Client: The target is 5-carboxymethyl-2-hydroxymuconate isomerase from Alphaproteobacteria: MPQADLYVTADQNIPGAEMLAAIEDVIAGFDSGAGACKGRLHVIEVYHHSHVLLRLSMLPKDYRDGDYAKELGKRLAEAIRPCGVSPCAMGVNITFDLVNYTSTPL

The starting binder is a nanobody, numbered sequentially along its chain rather than by an antibody scheme: QWQLVESGGGLVQAGGSLRLSCTASGFTFSNYDFGWYRQTAGNEREWVAFIFTDGFALYADSVKGRFTISRDNAKNTVYLQMNSLKPEDTAVYYCAASIGNSDKDSWGQGTPVTVSS

Co-folded model of the target and the binder:
Amino acid sequence: MPQADLYVTADQNIPGAEMLAAIEDVIAGFDSGAGACKGRLHVIEVYHHSHVLLRLSMLPKDYRDGDYAKELGKRLAEAIRPCGVSPCAMGVNITFDLVNYTSTPL
Amino acid sequence: QWQLVESGGGLVQAGGSLRLSCTASGFTFSNYDFGWYRQTAGNEREWVAFIFTDGFALYADSVKGRFTISRDNAKNTVYLQMNSLKPEDTAVYYCAASIGNSDKDSWGQGTPVTVSS
């Protein structure tokens, strides 16, 4: 049930659906307990520096500590490859705050 | 229905070593992550170590450098090598398999470890 928000400045091109699928695959391939990740892309029209930011919210578990976040963040950063203006900063921020989350099929 | 069975516990002097085993059956072992937990009387279970399908491992701060978790997919077995044991490591040790986002993690019955001073 991870929630992925990928923020990309408008001077970058990223294959949205393919990149979101790659992010979900990295998470599921790393942690069998993660379940289905839902991702979304945000194109940022107003910014000062070119950048990409992935914000990932996950359910807390005992083994999901700082070392977990460091390793998963490294794998995610390796998978995310924008094409556009250089230089471009890339950040991954993982939080374990998805504790009050309701999901229902429609 | 799948099963986890722990073994290898016992009595050991402080500074000694033990190797715990957890053998799984009834499902595809290589698809799951596994953890070791421990419990003393009157307390909640404490996470000890965790191993992912690709062999990447994580440890609680209290056991880093002393304990090593490993897996052998051919034998459907997870191991916990416990070195430099201390009296505070005395507990019942459980292994558990991580089953998605379910609160239905599967647990073994536990193997007791006693470390004498």
């Amino acid at each position: 049930m991870p929630q992925a928000d990928l923020y990309v400045t408008a001077d970058q091109n990223i294959p949205g659906a393919e990149m979101l699928a790659a992010i979900e695959d990295v998470i599921a391939g790393f942690d069998s307990g993660a379940g289905a990740c839902k991702g979304r892309l945000h194109v940022i029209e107003v910014y000062h520096h070119s950048h990409v930011l992935l914000r990932l919210s996950m359910l807390p578990k005992d083994y999901r500590d700082g070392d977990y976040a460091k390793e998963l963040g490294k794998r995610l950063a390796e998978a995310i490859r924008p094409c556009g203006v250089s230089p471009c900063a890339m950040g991954v921020n993982i939080t374990f705050d998805l504790v009050n989350y309701t999901s229902t099929p429609l | 229905q799948w099963q986890l069975v722990e073994s290898g516990g016992g009595l050991v002097q402080a500074g000694g070593s033990l190797r715990l085993s957890c053998t799984a059956s009834g499902f595809t072992f290589s698809n799951y992550d596994f953890g070791w937990y421990r419990q003393t009387a009157g307390n909640e279970r404490e996470w000890v170590a965790f191993i992912f399908t690709d062999g990447f491992a994580l440890y609680a701060d209290s056991v880093k450098g002393r304990f090593t978790i490993s897996r052998d997919n051919a034998k459907n077995t997870v191991y916990l090598q416990m070195n430099s044991l201390k009296p505070e490591d005395t507990a019942v040790y459980y292994c558990a398999a991580s089953i998605g986002n379910s609160d239905k993690d599967s647990w073994g019955q536990g193997t007791p470890v006693t470390v004498s001073s």

Consultant: All the structures and outcomes we discuss are computed predictions, not laboratory measurements.

Client: The first variant combines L58I and G100P. In the binder's CDR2, Leu58 rests against the target's Tyr63, Asp67 and Tyr68, while Gly100 in CDR3 hydrogen-bonds through its backbone to target Lys61. Tell me what the pair does to affinity.

Consultant: It leaves predicted affinity about unchanged, so the start remains our working design. Ile58 meets the same residues as leucine. Pro100 gives up the Lys61 bond and lies against target Ser32, and the binder's framework Trp47 gains contact with target Asp65. The swaps could each be neutral, or they could cancel.

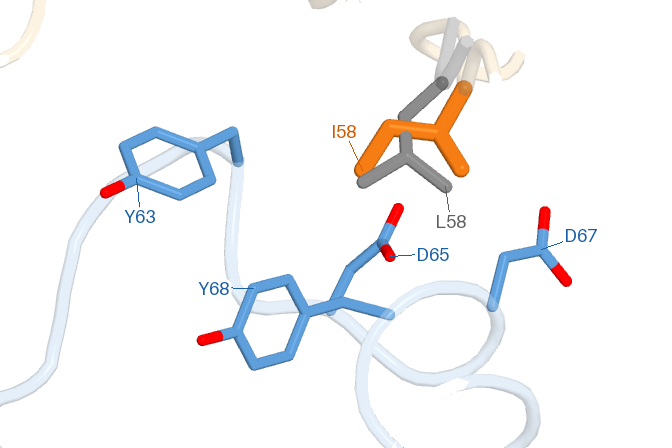
L58I beside target Tyr63, Asp65, Asp67 and Tyr68, with the old side chain gray, the new one orange and target residues blue. Throughout, dashed lines are the polar contacts of just the one model drawn; the description keeps to bonds found in a majority of the models.

Client: Asp33 in the binder's CDR1 hydrogen-bonds to target Ser32 and sits near the like charge of target Asp31. Characterise the binding outcome of D33H.

Consultant: Impaired binding is predicted. His33 touches Asp31 and still bonds to Ser32, though no longer through its own backbone. The charge conflict is gone, so I suspect the ring fits this spot poorly.

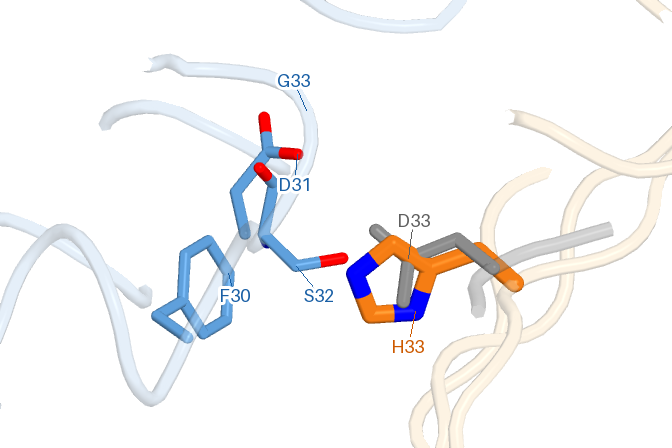
D33H with target Phe30, Asp31, Ser32 and Gly33.

Client: Binder Leu58 contacts target Tyr63, Asp67 and Tyr68, and Asn101 in CDR3 bonds to the backbone of target Ala34. Does L58F with N101G leave binding intact?

Consultant: No, predicted binding is severely impaired. No reliable bound arrangement emerges, so there are no new contacts to describe. Phenylalanine might crowd the tyrosines, or glycine might loosen the loop, but I can't separate the two.

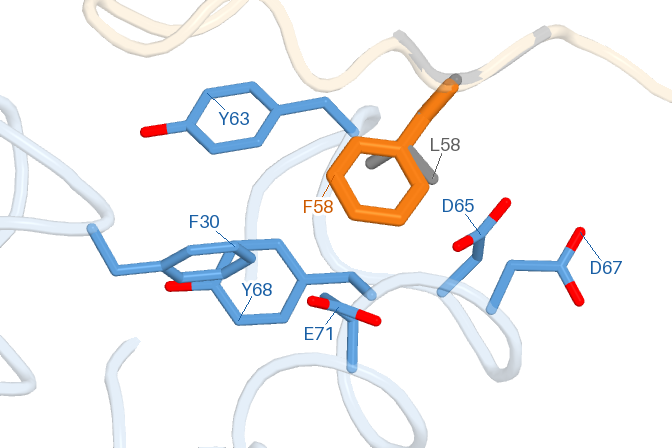
L58F among target Phe30, Tyr63, Asp65, Asp67, Tyr68 and Glu71.

Client: Take G100P alone, replacing the binder glycine whose backbone bonds to target Lys61. Is this variant a stronger binder than the working design?

Consultant: Yes, it is predicted to be stronger, and it becomes the working design. Pro100 only grazes target Ser32 and Gly33, so contacts don't explain the gain. Proline restricts the backbone and may hold CDR3 in a useful shape. This also suggests that L58I offset the benefit when they were paired.

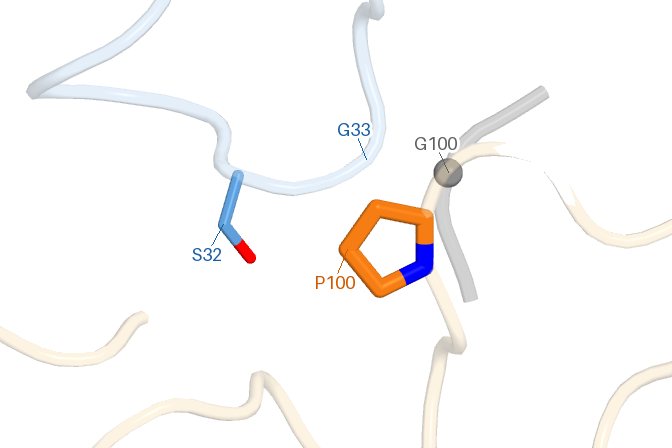
G100P near target Ser32 and Gly33.

Client: P100T replaces that proline, with its light touch on target Ser32 and Gly33. Would you keep the variant or drop it?

Consultant: Drop it; modelled binding suffers. Thr100 brushes the same residues and target Gly35 without making a firm contact. That fits the idea that proline's value lies in shaping the loop.

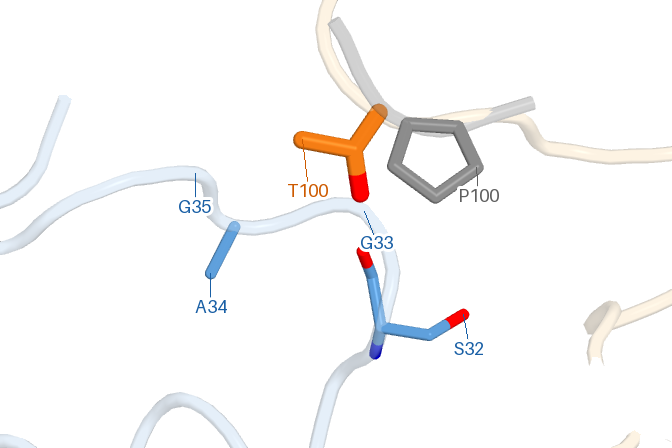
P100T alongside target Ser32, Gly33, Ala34 and Gly35.

Client: Now D33T with T53I. Binder Asp33 bonds to target Ser32 close to target Asp31, and Thr53 in CDR2 just reaches target Gly29 and Ser32. Does the pair cost us anything in binding?

Consultant: No, it gains binding in the prediction, and both swaps enter the working design. Thr33 hydrogen-bonds to Asp31 while still bonding to Ser32. Ile53 lies along target Gly29 through Ser32 and forms a backbone-to-backbone hydrogen bond with Phe30. Target Ser32 also gains a contact from binder Tyr32 and a bond from the backbone of binder Ser98. Replacing repulsion with a hydrogen bond and adding packing could both help, though this variant can't divide the credit.

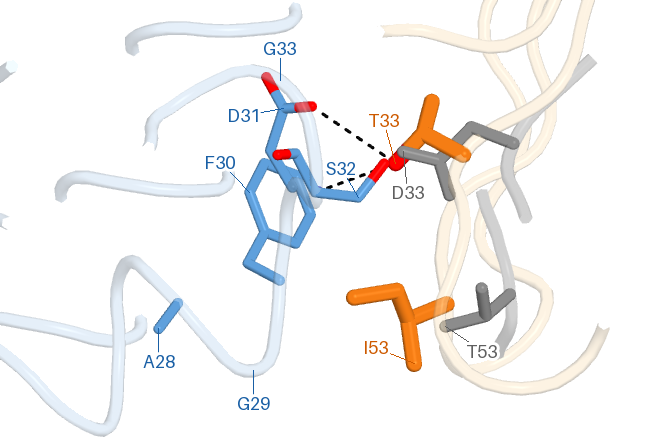
D33T and T53I along the target stretch from Ala28 to Gly33.

Client: Binder Thr33 now bonds to target Asp31 and Ser32, and Phe56 in CDR2 leans on target Phe30 and Glu71. Tell me what T33N with F56V does to affinity.

Consultant: It lowers expected affinity sharply, and the binder can't be placed on the target with any certainty. Valine may be too short to replace the aromatic ring, and asparagine may disturb threonine's bonds. Either or both could be responsible.

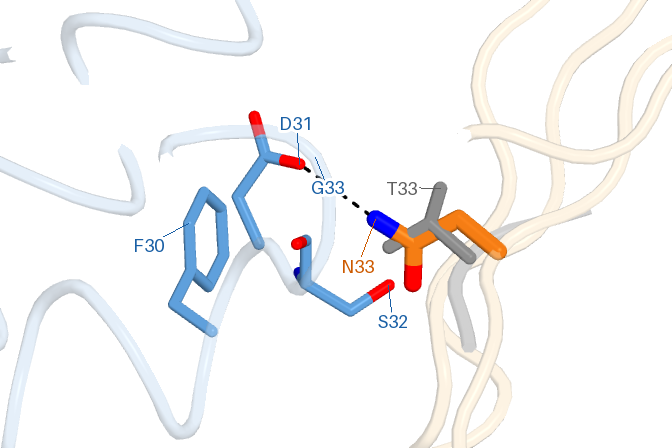
T33N with target Phe30, Asp31, Ser32 and Gly33.

Client: Phe50 in the binder's CDR2 touches target Tyr63, and the backbone of Ile99 in CDR3 bonds to target Lys61. Characterise the outcome of F50L with I99V.

Consultant: Computed binding is impaired. Leu50 and Val99 preserve those contacts, and the losses appear elsewhere: binder Tyr32 leaves target Ser32, binder Thr33 loses its bond to target Asp31, and binder Trp47 loses one to the backbone of target Asp62. The pair may subtly change how the binder sits.

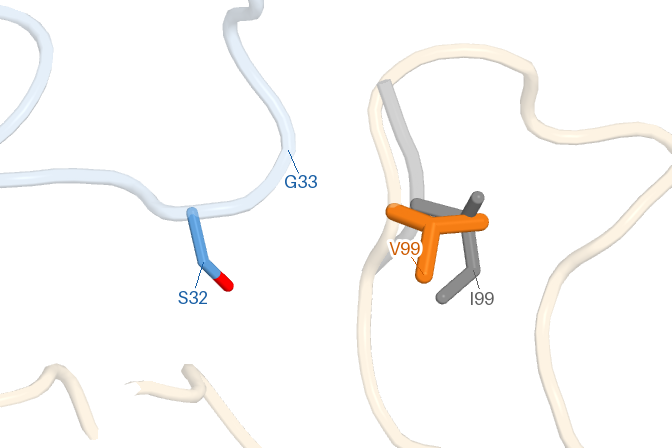
I99V near target Ser32 and Gly33.

Client: T33N with I99E changes the binder threonine bonded to target Asp31 and Ser32, and the isoleucine whose backbone holds target Lys61. Does that leave binding intact?

Consultant: No, it greatly impairs predicted binding. Asn33 keeps the Asp31 bond but loses Ser32, while Glu99 loses Lys61 and merely skims target Gly33. Binder Leu58 gains contact with target Tyr63, but binder Tyr32, Trp47 and Ile53 each give up an interaction. Both variants containing Asn33 fare badly, which casts suspicion on it without isolating it.

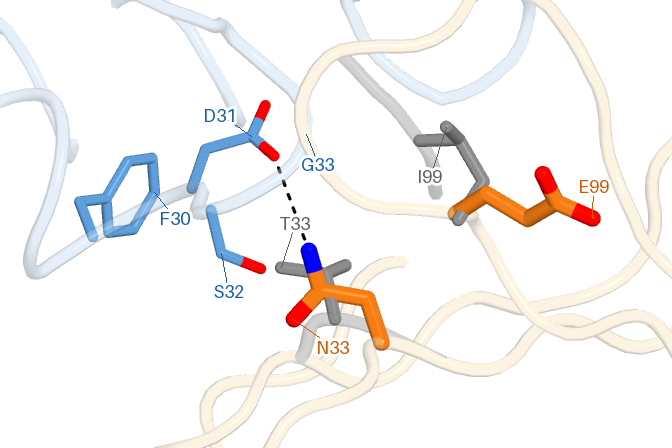
T33N and I99E with target Phe30, Asp31, Ser32 and Gly33.

Client: Tyr32 in the binder's CDR1 rests on target Ser32, and binder Asn101 now lies against target Met1. Is the variant with Y32R and N101G stronger than the working design?

Consultant: No, it is modelled as weaker. Arg32 hardly reaches target Ser32, and Gly101 has only glancing contact with target Ser32 and Gly35. Binder Thr33 loses its bonds to target Asp31 and the Ser32 backbone, and binder Trp47 its bond to target Asp62. The lost packing may have supported those bonds, though I can't say which swap matters more.

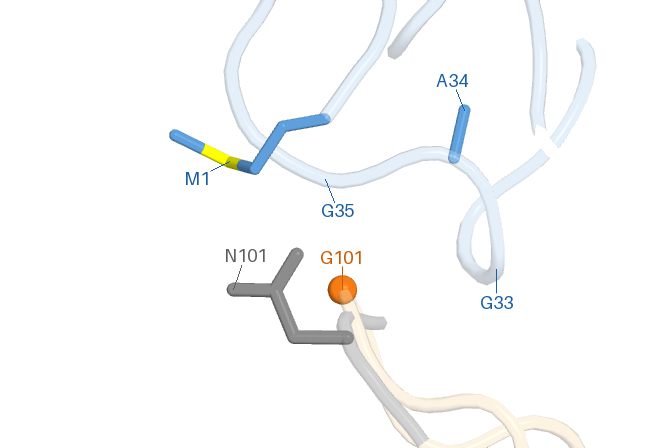
N101G beside target Met1, Gly33, Ala34 and Gly35.

Client: Ser98 in the binder's CDR3 hydrogen-bonds to target Lys61 and Tyr63, touches that tyrosine, and bonds to target Ser32 through its backbone. Would you keep S98V or drop it?

Consultant: Drop it; binding is expected to suffer. Val98 retains the backbone bond and contacts target Gly33 and Tyr63, but has no hydroxyl for the side-chain bonds. Binder Ile99 also loses its Lys61 bond, and binder Pro100 its contact with target Gly35. This site seems to need a small polar group more than extra nonpolar surface.

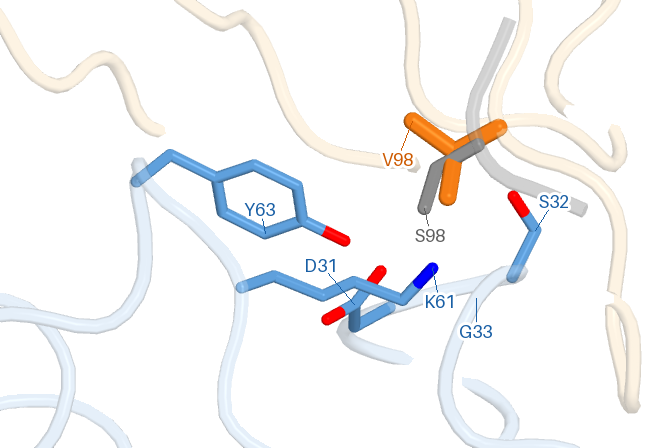
S98V among target Asp31, Ser32, Gly33, Lys61 and Tyr63.

Client: F50V replaces the binder phenylalanine that sits against target Tyr63. Does it cost us anything in binding?

Consultant: No, predicted binding improves, and Val50 joins the working design. It still touches Tyr63, and binder Pro100 gains contact with target Ala34, although binder Trp47 loses its bond to target Asp62. Smaller isn't necessarily better, since the variant containing Leu50 does worse. Valine's compact, beta-branched shape may let the neighbouring loops settle more comfortably.

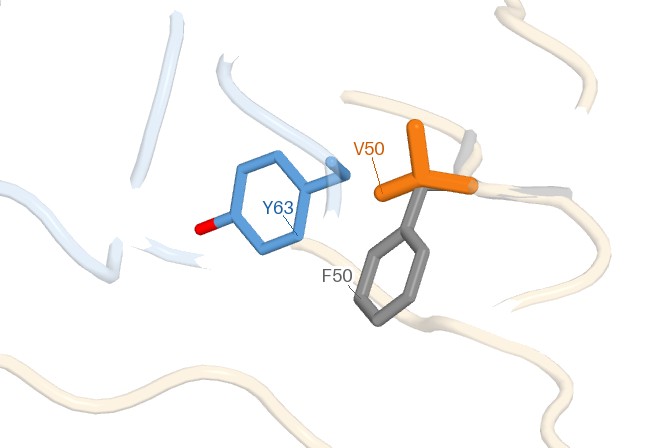
F50V next to target Tyr63.

Client: Binder Ile53 covers target Gly29 through Ser32, with its backbone bonded to that of Phe30. Tell me what I53F does to affinity.

Consultant: It lowers computed affinity a great deal. Phe53 only brushes Gly29 and Phe30, and the backbone bond is gone. Binder Tyr32 loses target Ser32, and binder Ser98 loses bonds to target Ser32 and Lys61. New bonds from binder Asn31 to target Ser32 and binder Asn101 to target Ala36 don't compensate. The ring is probably too bulky to lie close along this stretch.

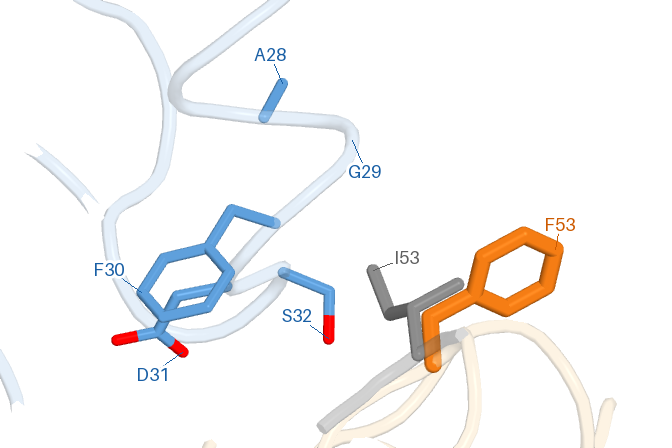
I53F beside the target stretch from Ala28 to Ser32.

Client: Binder Thr33 bonds to target Asp31 and to both the side chain and backbone of target Ser32. Characterise the outcome of T33Y.

Consultant: Heavily impaired binding, by the prediction. Tyr33 abandons those bonds, touching target Gly33 and Tyr63 and hydrogen-bonding to the latter. Binder Tyr32 loses target Ser32, and binder Ile53 loses its contact with target Gly29 and its bond to Phe30. A hydroxyl on such a long side chain apparently overshoots threonine's partners.

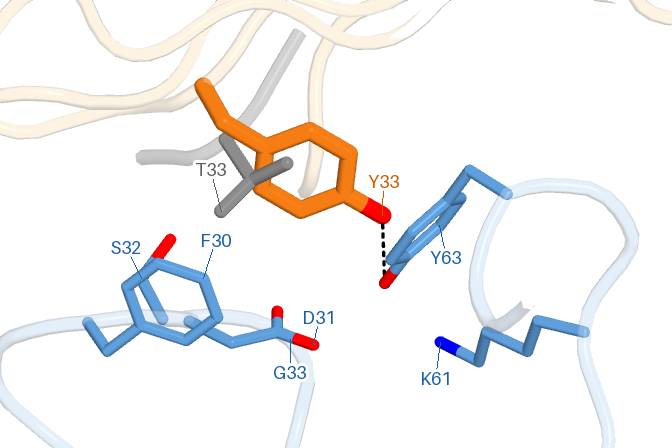
T33Y with target Phe30 through Gly33, Lys61 and Tyr63.

Client: T33D puts the starting aspartate in place of that same threonine, the partner of target Asp31 and Ser32. Does it leave binding intact?

Consultant: No, modelled binding falls steeply. Asp33 keeps the Ser32 bonds but brings a negative charge up against Asp31, and binder Tyr32 and Ile53 lose the same interactions as with tyrosine. This single swap shows that Thr33 matters in its own right here, probably because it bonds to a carboxylate that aspartate repels.

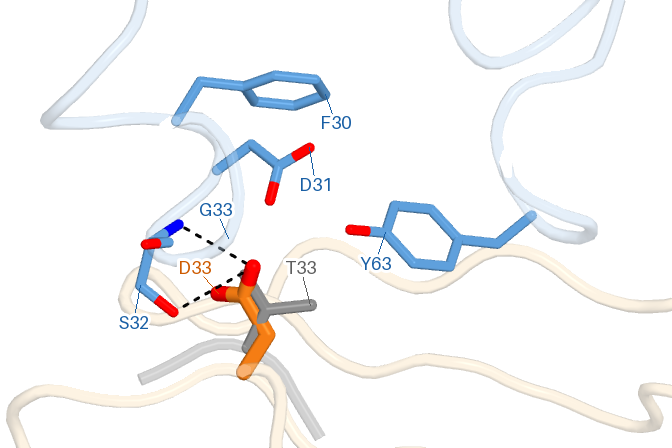
T33D with target Phe30 through Gly33 and Tyr63.

Client: I53L changes the binder isoleucine lying along target Gly29 through Ser32. Is that variant stronger than the working design?

Consultant: No, they are predicted to be about equivalent, so Ile53 stays. Leu53 reproduces the packing and the backbone bond to target Phe30. The position seems to accept either branching pattern in an aliphatic side chain of this size.

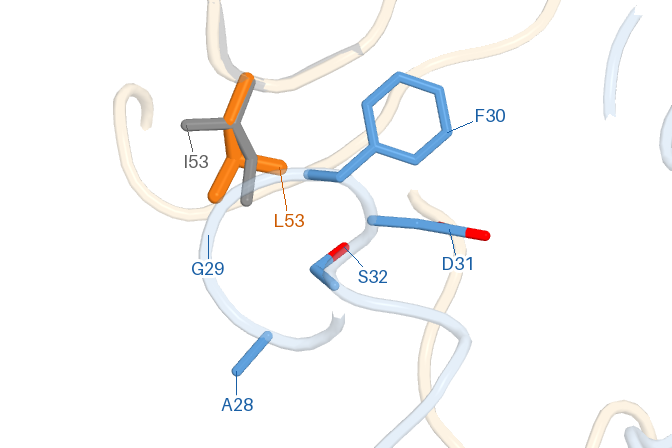
I53L beside the target stretch from Ala28 to Ser32.

Client: I99V alone shortens the binder residue whose backbone bonds to target Lys61. Would you keep it or drop it?

Consultant: Either way; expected binding hardly shifts, and the working design retains Ile99. Val99 keeps the bond, as a backbone interaction reasonably would, and binder Ser102 adds one to Lys61. That points to Leu50 as the likelier problem in the earlier pair, though the background now differs.

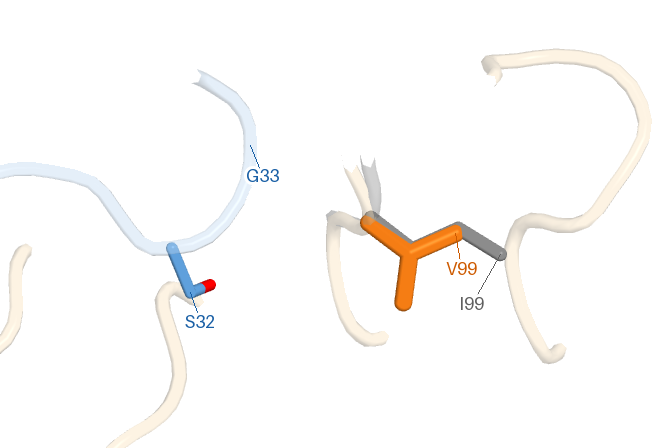
I99V near target Ser32 and Gly33.

Client: Which design ranks best overall?

Consultant: The one carrying D33T, F50V, T53I and G100P. It is predicted to bind far better than the start, with a confidently modelled interface. Its sequence is: QWQLVESGGGLVQAGGSLRLSCTASGFTFSNYTFGWYRQTAGNEREWVAVIFIDGFALYADSVKGRFTISRDNAKNTVYLQMNSLKPEDTAVYYCAASIPNSDKDSWGQGTPVTVSS

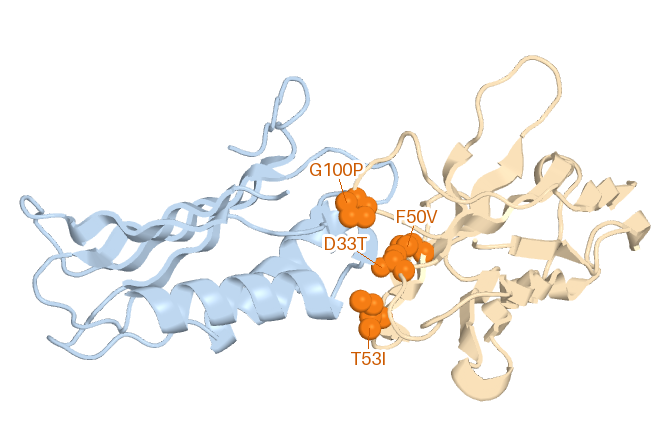
The whole final complex, with the target pale blue, the binder pale orange and the side chains from D33T, F50V, T53I and G100P as orange spheres.

Client: What does this target want from a binder?

Consultant: The predictions favor a close fit along target Gly29 through Ser32. That means a small, neutral hydrogen-bonding threonine at binder position 33, isoleucine or leucine at 53, and Tyr32 alongside. In CDR3 they favor serine at 98, bonded to target Lys61 and Tyr63, and proline at 100, while 99 bonds through its backbone and takes isoleucine or valine.

The target's aromatic patch of Phe30, Tyr63 and Tyr68 is covered by binder Trp47, Val50, Phe52, Phe56 and Leu58, with valine preferred to phenylalanine at 50. Modelled salt bridges join binder Asp54, Lys64 and Asp105 to target Arg75, Asp67 and Lys61 respectively, though no variant tests them.

The predictions argue against a negative charge or a ring at binder position 33, phenylalanine at 53, and losing the hydroxyl at 98. Binder Arg32, Asn33, Leu50, Val56, Phe58, Glu99 and Gly101 also deserve caution, although each appears only in paired swaps.